The site on this carrier domain-containing protein from Arcobacteraceae poses a mixed chemical problem. Its largely helical surface sets aromatic and aliphatic side chains right beside acidic ones, so a binder has to cover greasy groups without stranding a charge away from water. The binder here is a nanobody. All the structures and binding outcomes that follow come from computation, not experiment.

Target sequence: MSEIIETINRILVEENAKPLKNENDLLIDSELDSFGYAILWIELNEEYKCFPVEYVNEIDYETYKLKDLIERIQNAS

Starting nanobody: QVQLQESGGGSVQAGGSLTLSCAASGYSISNYIMGWFRQAPGKENEGVAAISRSGDLATYADSVKGRFTISRDNAKDTVYLRMNSLKPEDTAIYYCASRGRGRYREGGFDYWGQGTQVTVSS

Predicted starting complex, target first:
Amino acid sequence: MSEIIETINRILVEENAKPLKNENDLLIDSELDSFGYAILWIELNEEYKCFPVEYVNEIDYETYKLKDLIERIQNAS
Amino acid sequence: QVQLQESGGGSVQAGGSLTLSCAASGYSISNYIMGWFRQAPGKENEGVAAISRSGDLATYADSVKGRFTISRDNAKDTVYLRMNSLKPEDTAIYYCASRGRGRYREGGFDYWGQGTQVTVSS
Repeated sequence: MSEIIETINRILVEENAKPLKNENDLLIDSELDSFGYAILWIELNEEYKCFPVEYVNEIDYETYKLKDLIERIQNAS
Repeated sequence: QVQLQESGGGSVQAGGSLTLSCAASGYSISNYIMGWFRQAPGKENEGVAAISRSGDLATYADSVKGRFTISRDNAKDTVYLRMNSLKPEDTAIYYCASRGRGRYREGGFDYWGQGTQVTVSS
């Protein structure tokens, strides 16, 4: 569980974005650019097998929070 | 000895379509995330699309979603970018690149092609 947050934040930092500290933070608060999201999704799916293709394409970035991502990863495990 | 070679670029009228290919030699792409990038004159390099090692997940920059499709054929060591509904703002040099697992600390793609020019006229 804390390992999931650490993994997300490691990828964010590797992509020159800001780590997220609060589970209620919006994912867009990381300031990833659009390609940084592409890398994030692919790397997390490689690690956790958490995203069918449709899921990533339907994310509403105006409302998607760090906790939503964590819950997705937990439920796919 | 690892090489990526793009092809399929050219000039097309707005609304047209092109398919780019990227052939790898010297290694198997099945172990790599593959991506397409582009650089327009006077602009920074931007990522366009990326696809997982197996091809089960592809993601796109917002500016190309719904118009571009990345795919891969691991048996041929080739990656494709199908570009539909092209716009003048898609004019750029397009690069194929691969990202290895051991490159996370370096923050990027480590093998790059030479690029292929795409020009979209209005």

Residues are numbered sequentially along each chain, not by an antibody scheme. In the starting model, the binder's Phe37 and Ala50 meet the target's Phe35, while its Ile33, Leu57, Thr59 and Phe109 cover the helix running from target Ala38 to Glu43. Binder Arg53 pairs with target Glu46, and binder Arg99 with target Glu15 and Glu43. This design is the current lead until a candidate displaces it.

The first candidate has valine in place of Ala50, in CDR2, and predicted binding is improved. Alanine rests against the target's Phe35, whereas valine reaches its Ile39 and Ile42, probably filling hydrophobic space that a lone methyl leaves open. Binder Thr59 also gains a hydrogen bond to the backbone of target Ala38, although binder Asp56 comes close to the like charge of target Glu46. This becomes the current lead.

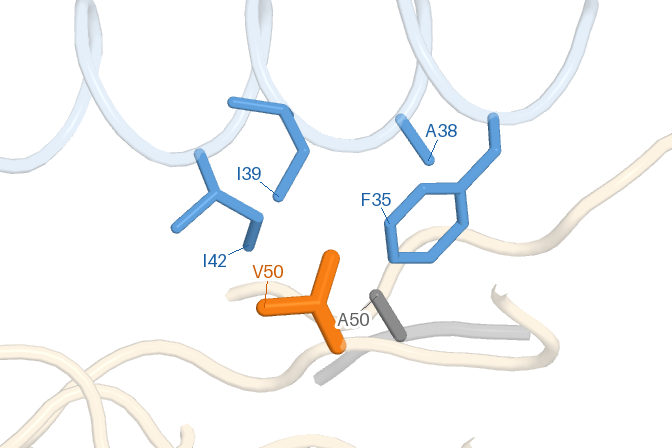
Valine (orange) in place of the binder's Ala50 (gray), with target Phe35, Ala38, Ile39 and Ile42 in blue. Throughout, dashed lines are the polar contacts of just the one model drawn; the discussion ignores those that don't recur across predictions.

Next come glycine in place of Ser52, in CDR2, and arginine in place of Gly107, in CDR3. The modelled interaction gets stronger. Position 52 only grazes target Ile42 and Glu46 either way, but position 107 goes from having no lasting contact to forming salt bridges with target Glu15 and Asp33. A long cationic side chain suits those carboxylates, though this pairing alone cannot divide the credit. Both mutations join the current lead.

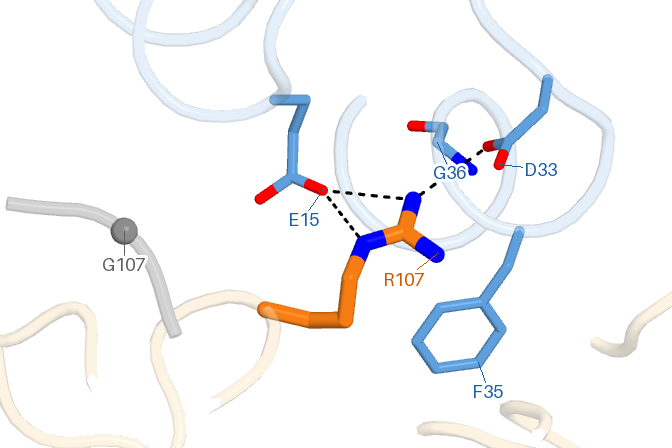
Arginine in place of Gly107 near target Glu15, Asp33, Phe35 and Gly36, with the old binder laid onto the new pose.

With serine in place of Tyr104 and tyrosine in place of Phe109, both in CDR3, predicted affinity is much lower. Position 104 stays clear of the target throughout. Phe109 lies against target Ile39 and the tyrosine does not, perhaps because its hydroxyl is awkward in a nonpolar spot. Binder Val50 loses Ile39 too, and new salt bridges from binder Arg53 and Arg101 to target Glu43 do not rescue the pair.

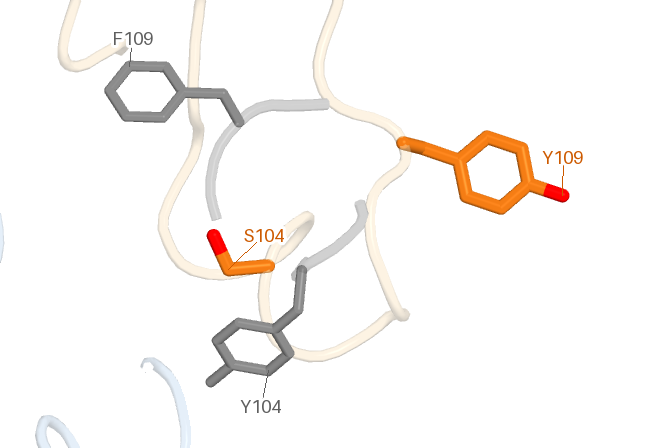
Tyrosine in place of Phe109 and serine in place of Tyr104, with the old binder laid onto the new pose and no target residue near enough to draw.

Aspartate in place of Tyr104, together with serine in place of Arg107, is disfavored by the calculation. Neither residue at 104 holds onto the target, while serine has neither the reach nor the charge to keep the bridges to target Glu15 and Asp33. Their loss is the likeliest cause, though the aspartate may contribute.

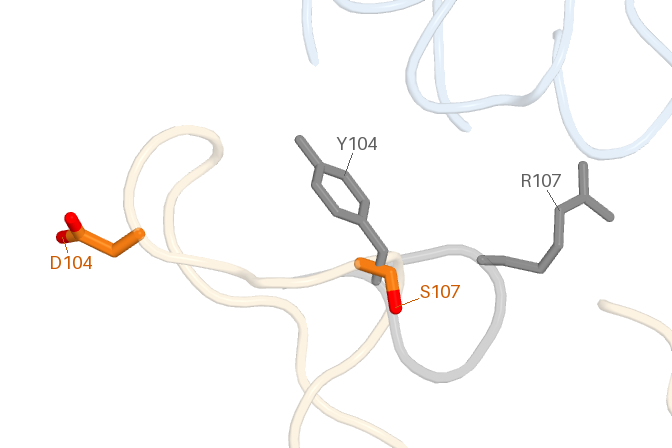
Serine in place of Arg107 and aspartate in place of Tyr104, with the old binder laid onto the new pose and no target residue near enough to draw.

Another candidate puts tryptophan in place of Val50 and histidine in place of Arg53, and predicted binding is sharply reduced. The complex cannot be modelled reliably, so there are no new contacts to read. An indole may be too large for the space valine occupies among target Phe35, Ile39 and Ile42, and a mostly neutral histidine is a poor substitute for arginine opposite target Glu46. Either could be responsible.

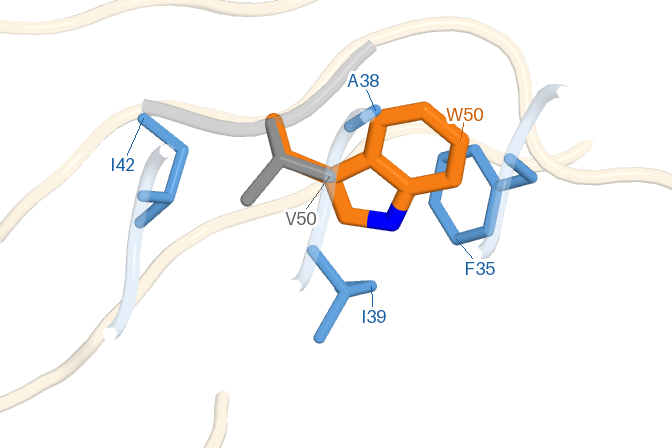
Tryptophan in place of Val50, laid onto the earlier design's pose beside target Phe35, Ala38, Ile39 and Ile42.

Combining aspartate in place of Ile33, in CDR1, with phenylalanine in place of Leu57, in CDR2, is predicted to be very damaging. The aspartate still touches target Ile42 but brings a negative charge up to target Glu43 and Glu46, which should repel it. The phenylalanine keeps most of leucine's partners, exchanging target Val53 for Val56. Binder Ser54 gains hydrogen bonds to target Glu46 and Lys49, while binder Asp56 and Thr59 lose theirs to target Asn45 and Ala38. Repulsion is a plausible culprit, but the ring is not cleared.

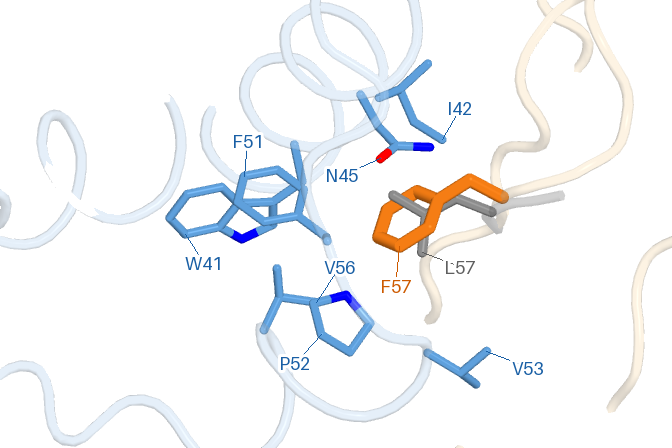
Phenylalanine in place of Leu57 among target Trp41, Ile42, Asn45, Phe51, Pro52, Val53 and Val56.

Glycine in place of Arg107 restores the starting residue, and the modelled interaction becomes far weaker. The salt bridges to target Glu15 and Asp33 give way to a faint brush with Glu14. Because Gly52 is still present, this isolates the arginine and suggests that it supplied the earlier gain.

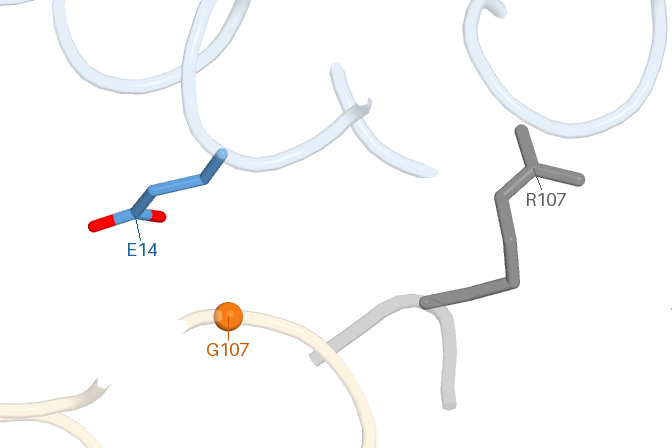
Glycine in place of Arg107 near target Glu14, with the old binder laid onto the new pose.

The calculation strongly disfavors aspartate in place of Gly52 paired with tyrosine in place of Leu57. The new carboxylate sits close to target Glu46, another meeting of like charges. The tyrosine touches target Ile42, Pro52 and Val53 but gives up Trp41, Asn45 and Phe51, and the neighbouring binder Asp56 lets go of target Asn45 and Lys49. Both mutations look costly, in proportions that cannot be separated here.

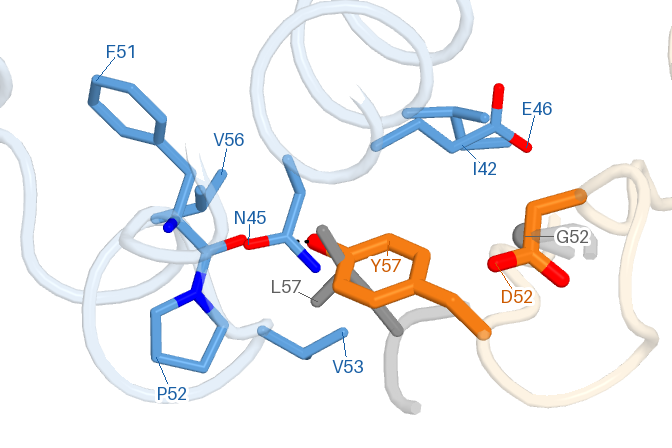
Tyrosine in place of Leu57 and aspartate in place of Gly52, with target Ile42, Asn45, Glu46, Phe51 and Val53 among the residues drawn.

For leucine in place of Ile51, in CDR2, predicted affinity falls a long way. Either isomer merely skims target Ile42, so direct contact does not explain it. Elsewhere, binder Asp56, Thr59 and Asp62 lose hydrogen bonds to target Asn45, Ala38 and Ser34, despite some added packing by binder Ile33 and Phe109. My inference is that the β-branched isoleucine helps hold this stretch of the nanobody in register.

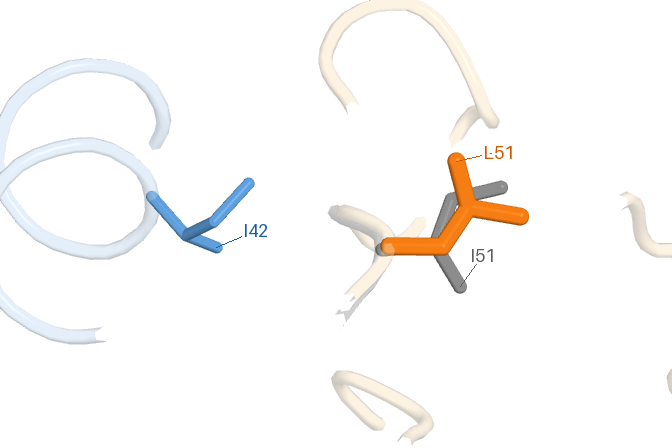
Leucine in place of Ile51 beside target Ile42.

Proline in place of Arg99, in CDR3, leaves predicted binding greatly reduced. The arginine bridges target Glu15 and Glu43 and lies along Ile39, and proline does none of this. Its ring also restricts the backbone and may reshape the loop. The effect spreads, with binder Leu57 leaving target Phe51 and binder Thr59 leaving target Trp41.

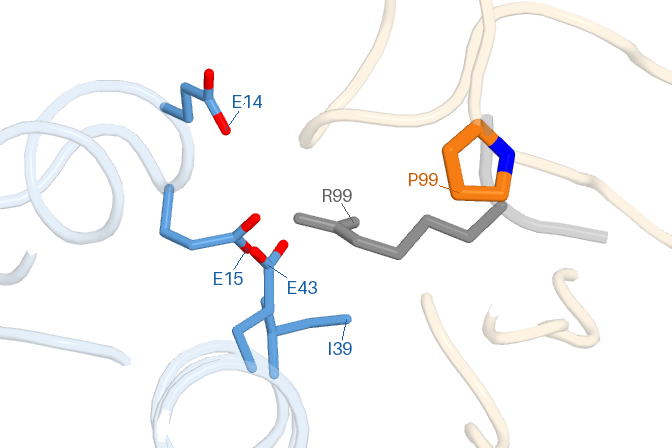
Proline in place of Arg99, with target Glu14, Glu15, Ile39 and Glu43.

When the mutation is asparagine in place of Ser54, in CDR2, the modelled interaction is much weaker. Serine just reaches target Lys49, and asparagine adds only a glancing contact with Glu46. The clearer changes are nearby, where binder Asp56 loses target Asn45, Leu57 loses target Phe51, and Ile33 moves from target Glu46 to Glu43. The larger amide may unsettle the CDR2 turn, since its own contacts account for little.

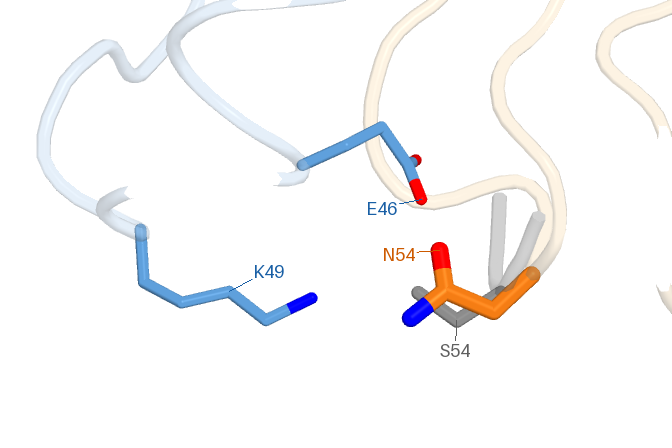
Asparagine in place of Ser54 near target Glu46 and Lys49.

Histidine in place of Arg53 appears again, now with tryptophan in place of Leu57, and the pair is predicted to be severely damaging. No trustworthy arrangement of the complex emerges. The mutations put at risk both the salt bridge to target Glu46 and leucine's fit against target Trp41, Ile42 and Phe51. Histidine is common to both unplaceable candidates so far, but each also carries a tryptophan, so the cause stays open.

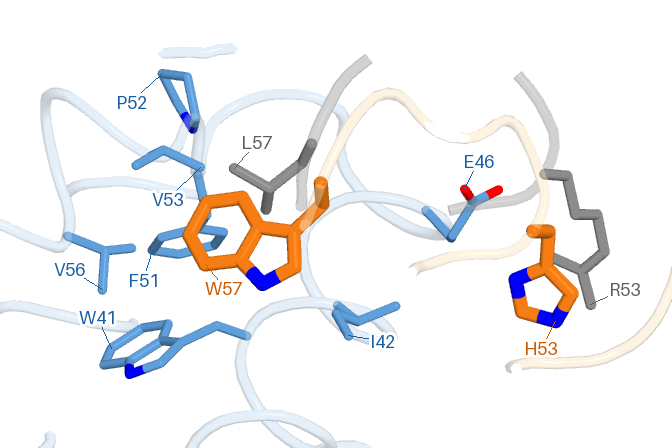
Tryptophan in place of Leu57 and histidine in place of Arg53, with target Trp41, Ile42, Glu46, Phe51 and Val53 among the residues drawn.

Glycine in place of Arg53, on its own, gives a far lower predicted affinity. The backbone hydrogen bond to target Glu46 survives, but the salt bridge and side-chain packing go, and binder Leu57 and Thr59 slip off target Phe51 and Trp41. The backbone bond is apparently not enough, and the position seems to need arginine's length and charge.

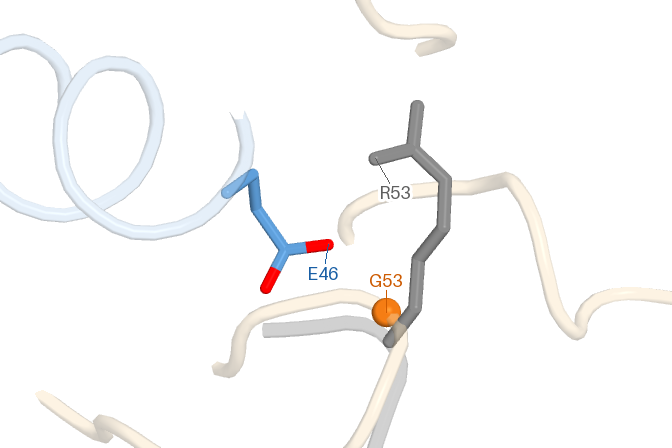
Glycine in place of Arg53 opposite target Glu46.

Taken alone, tyrosine in place of Leu57 is heavily disfavored by the calculation. Leucine nestles among target Trp41, Ile42, Asn45, Phe51 and Val53, whereas tyrosine keeps only Ile42 and Val53 and the whole pose shifts. Binder Val50 loses target Ile39, and binder Asp56 loses target Asn45. A flat, rigid ring probably fits here less well than a branched aliphatic group, which is consistent with the phenylalanine and tryptophan candidates.

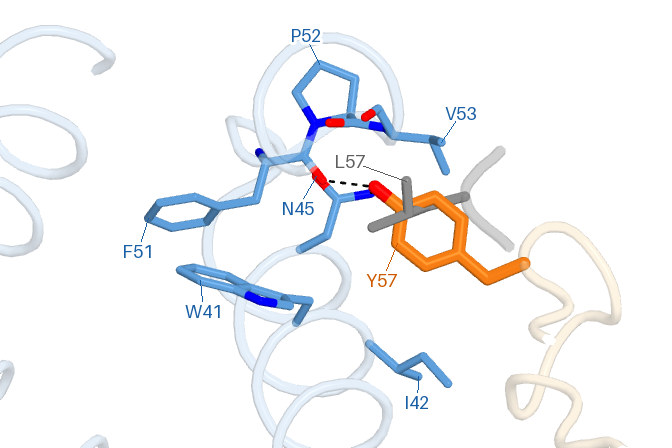
Tyrosine in place of Leu57, with target Trp41, Ile42, Asn45, Phe51, Pro52 and Val53.

With arginine in place of Ile33 and lysine in place of Tyr104, predicted binding is reduced. The arginine forms a salt bridge with target Glu43 and keeps touching Glu46 but leaves Ile42, while the lysine only skirts target Glu14. Binder Val50, Arg99 and Phe109 all come away from target Ile39. Neither charge tried at 33 has helped, which may reflect a preference for a nonpolar residue, though each arrived with another mutation.

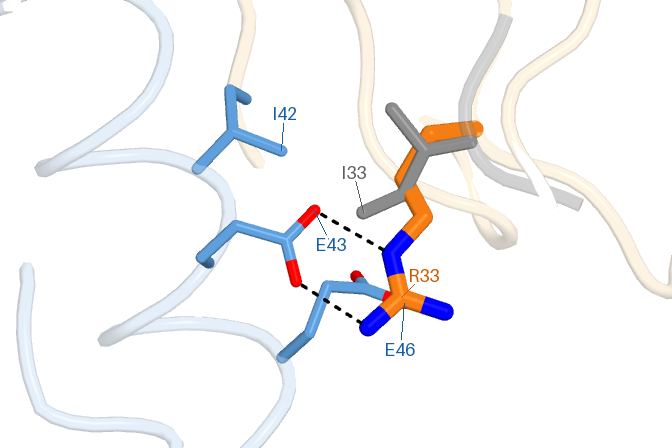
Arginine in place of Ile33 beside target Ile42, Glu43 and Glu46.

Putting isoleucine in place of Gly52 makes the modelled interaction dramatically weaker. The binder can no longer be placed with any certainty. Glycine lies just within reach of target Ile42 and Glu46, and there is probably no room for a bulky branched group. That reading also fits the small serine found here at the start and the poor showing of the aspartate candidate.

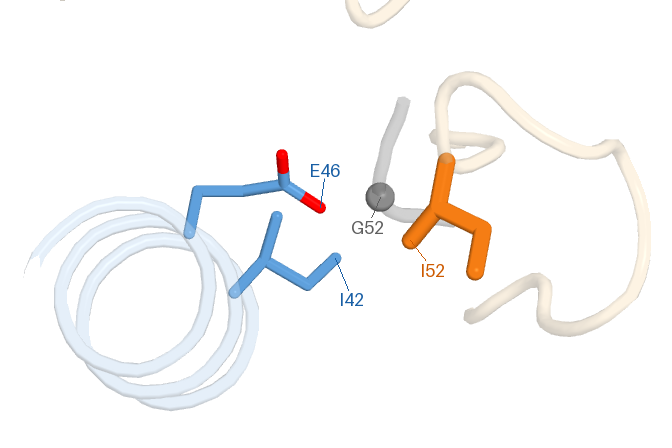
Isoleucine in place of Gly52, with target Ile42 and Glu46.

Glycine in place of Arg105, in CDR3, is predicted to be highly advantageous. Neither residue makes a persistent contact with the target, so the effect appears indirect. Binder Arg103 gains a salt bridge to target Glu43, while binder Val50, Arg99 and Phe109 release target Ile39. Glycine may let the loop adopt a better shape, or relieve crowding among its positive charges. The contacts are an incomplete explanation, since other candidates gain bridges to Glu43 and still fall behind. This mutation is kept.

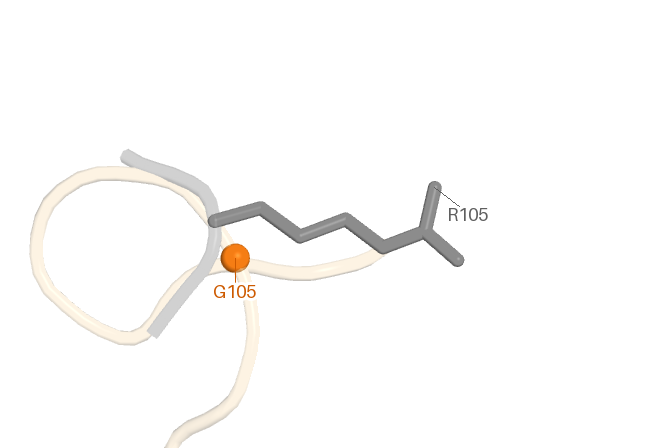
Glycine in place of Arg105, with no target residue near enough to draw.

That candidate is the best overall, carrying Val50, Gly52, Gly105 and Arg107. Its predicted binding is greatly improved over the start, and its interface is modelled with confidence.

Final nanobody: QVQLQESGGGSVQAGGSLTLSCAASGYSISNYIMGWFRQAPGKENEGVAVIGRSGDLATYADSVKGRFTISRDNAKDTVYLRMNSLKPEDTAIYYCASRGRGRYGERGFDYWGQGTQVTVSS

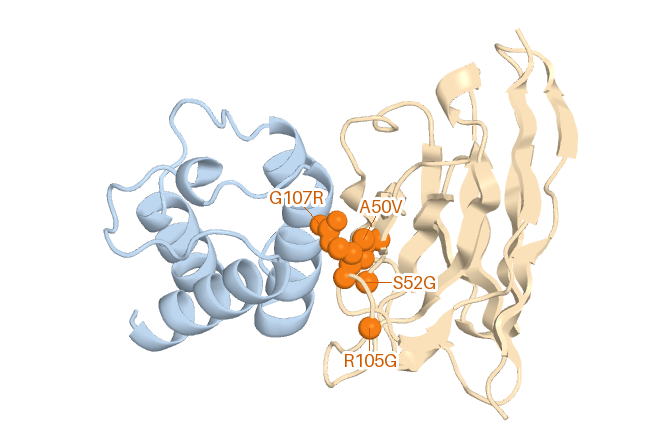
The whole final complex, with the target in pale blue, the binder in pale orange and the side chains that differ from the start as orange spheres.

For this target, the predictions favor a compact hydrophobic centre flanked by arginines. On the binder, that means valine at 50 against target Phe35 and Ile42, supported by Phe37 and Ile33, and leucine at 57 against target Trp41, Ile42 and Phe51. Around them, binder Arg53 pairs with target Glu46, Arg99 and Arg103 with target Glu43, and Arg107 with target Glu15 and Asp33. Binder Asp56, Thr59 and Asp62 add hydrogen bonds to target Asn45, Ala38 and Ser34.

The calculations also favor keeping the binder's Ile51 and Ser54, a very small residue at 52 and glycine at 105, all of which seem to act through shape more than contact. They argue against tyrosine at 57, bulk at 52 and removing the arginines at 53, 99 or 107. Less certainly, because those mutations came in pairs, they disfavor other rings at 50 or 57, tyrosine at 109 and new acidic groups facing target Glu43 and Glu46.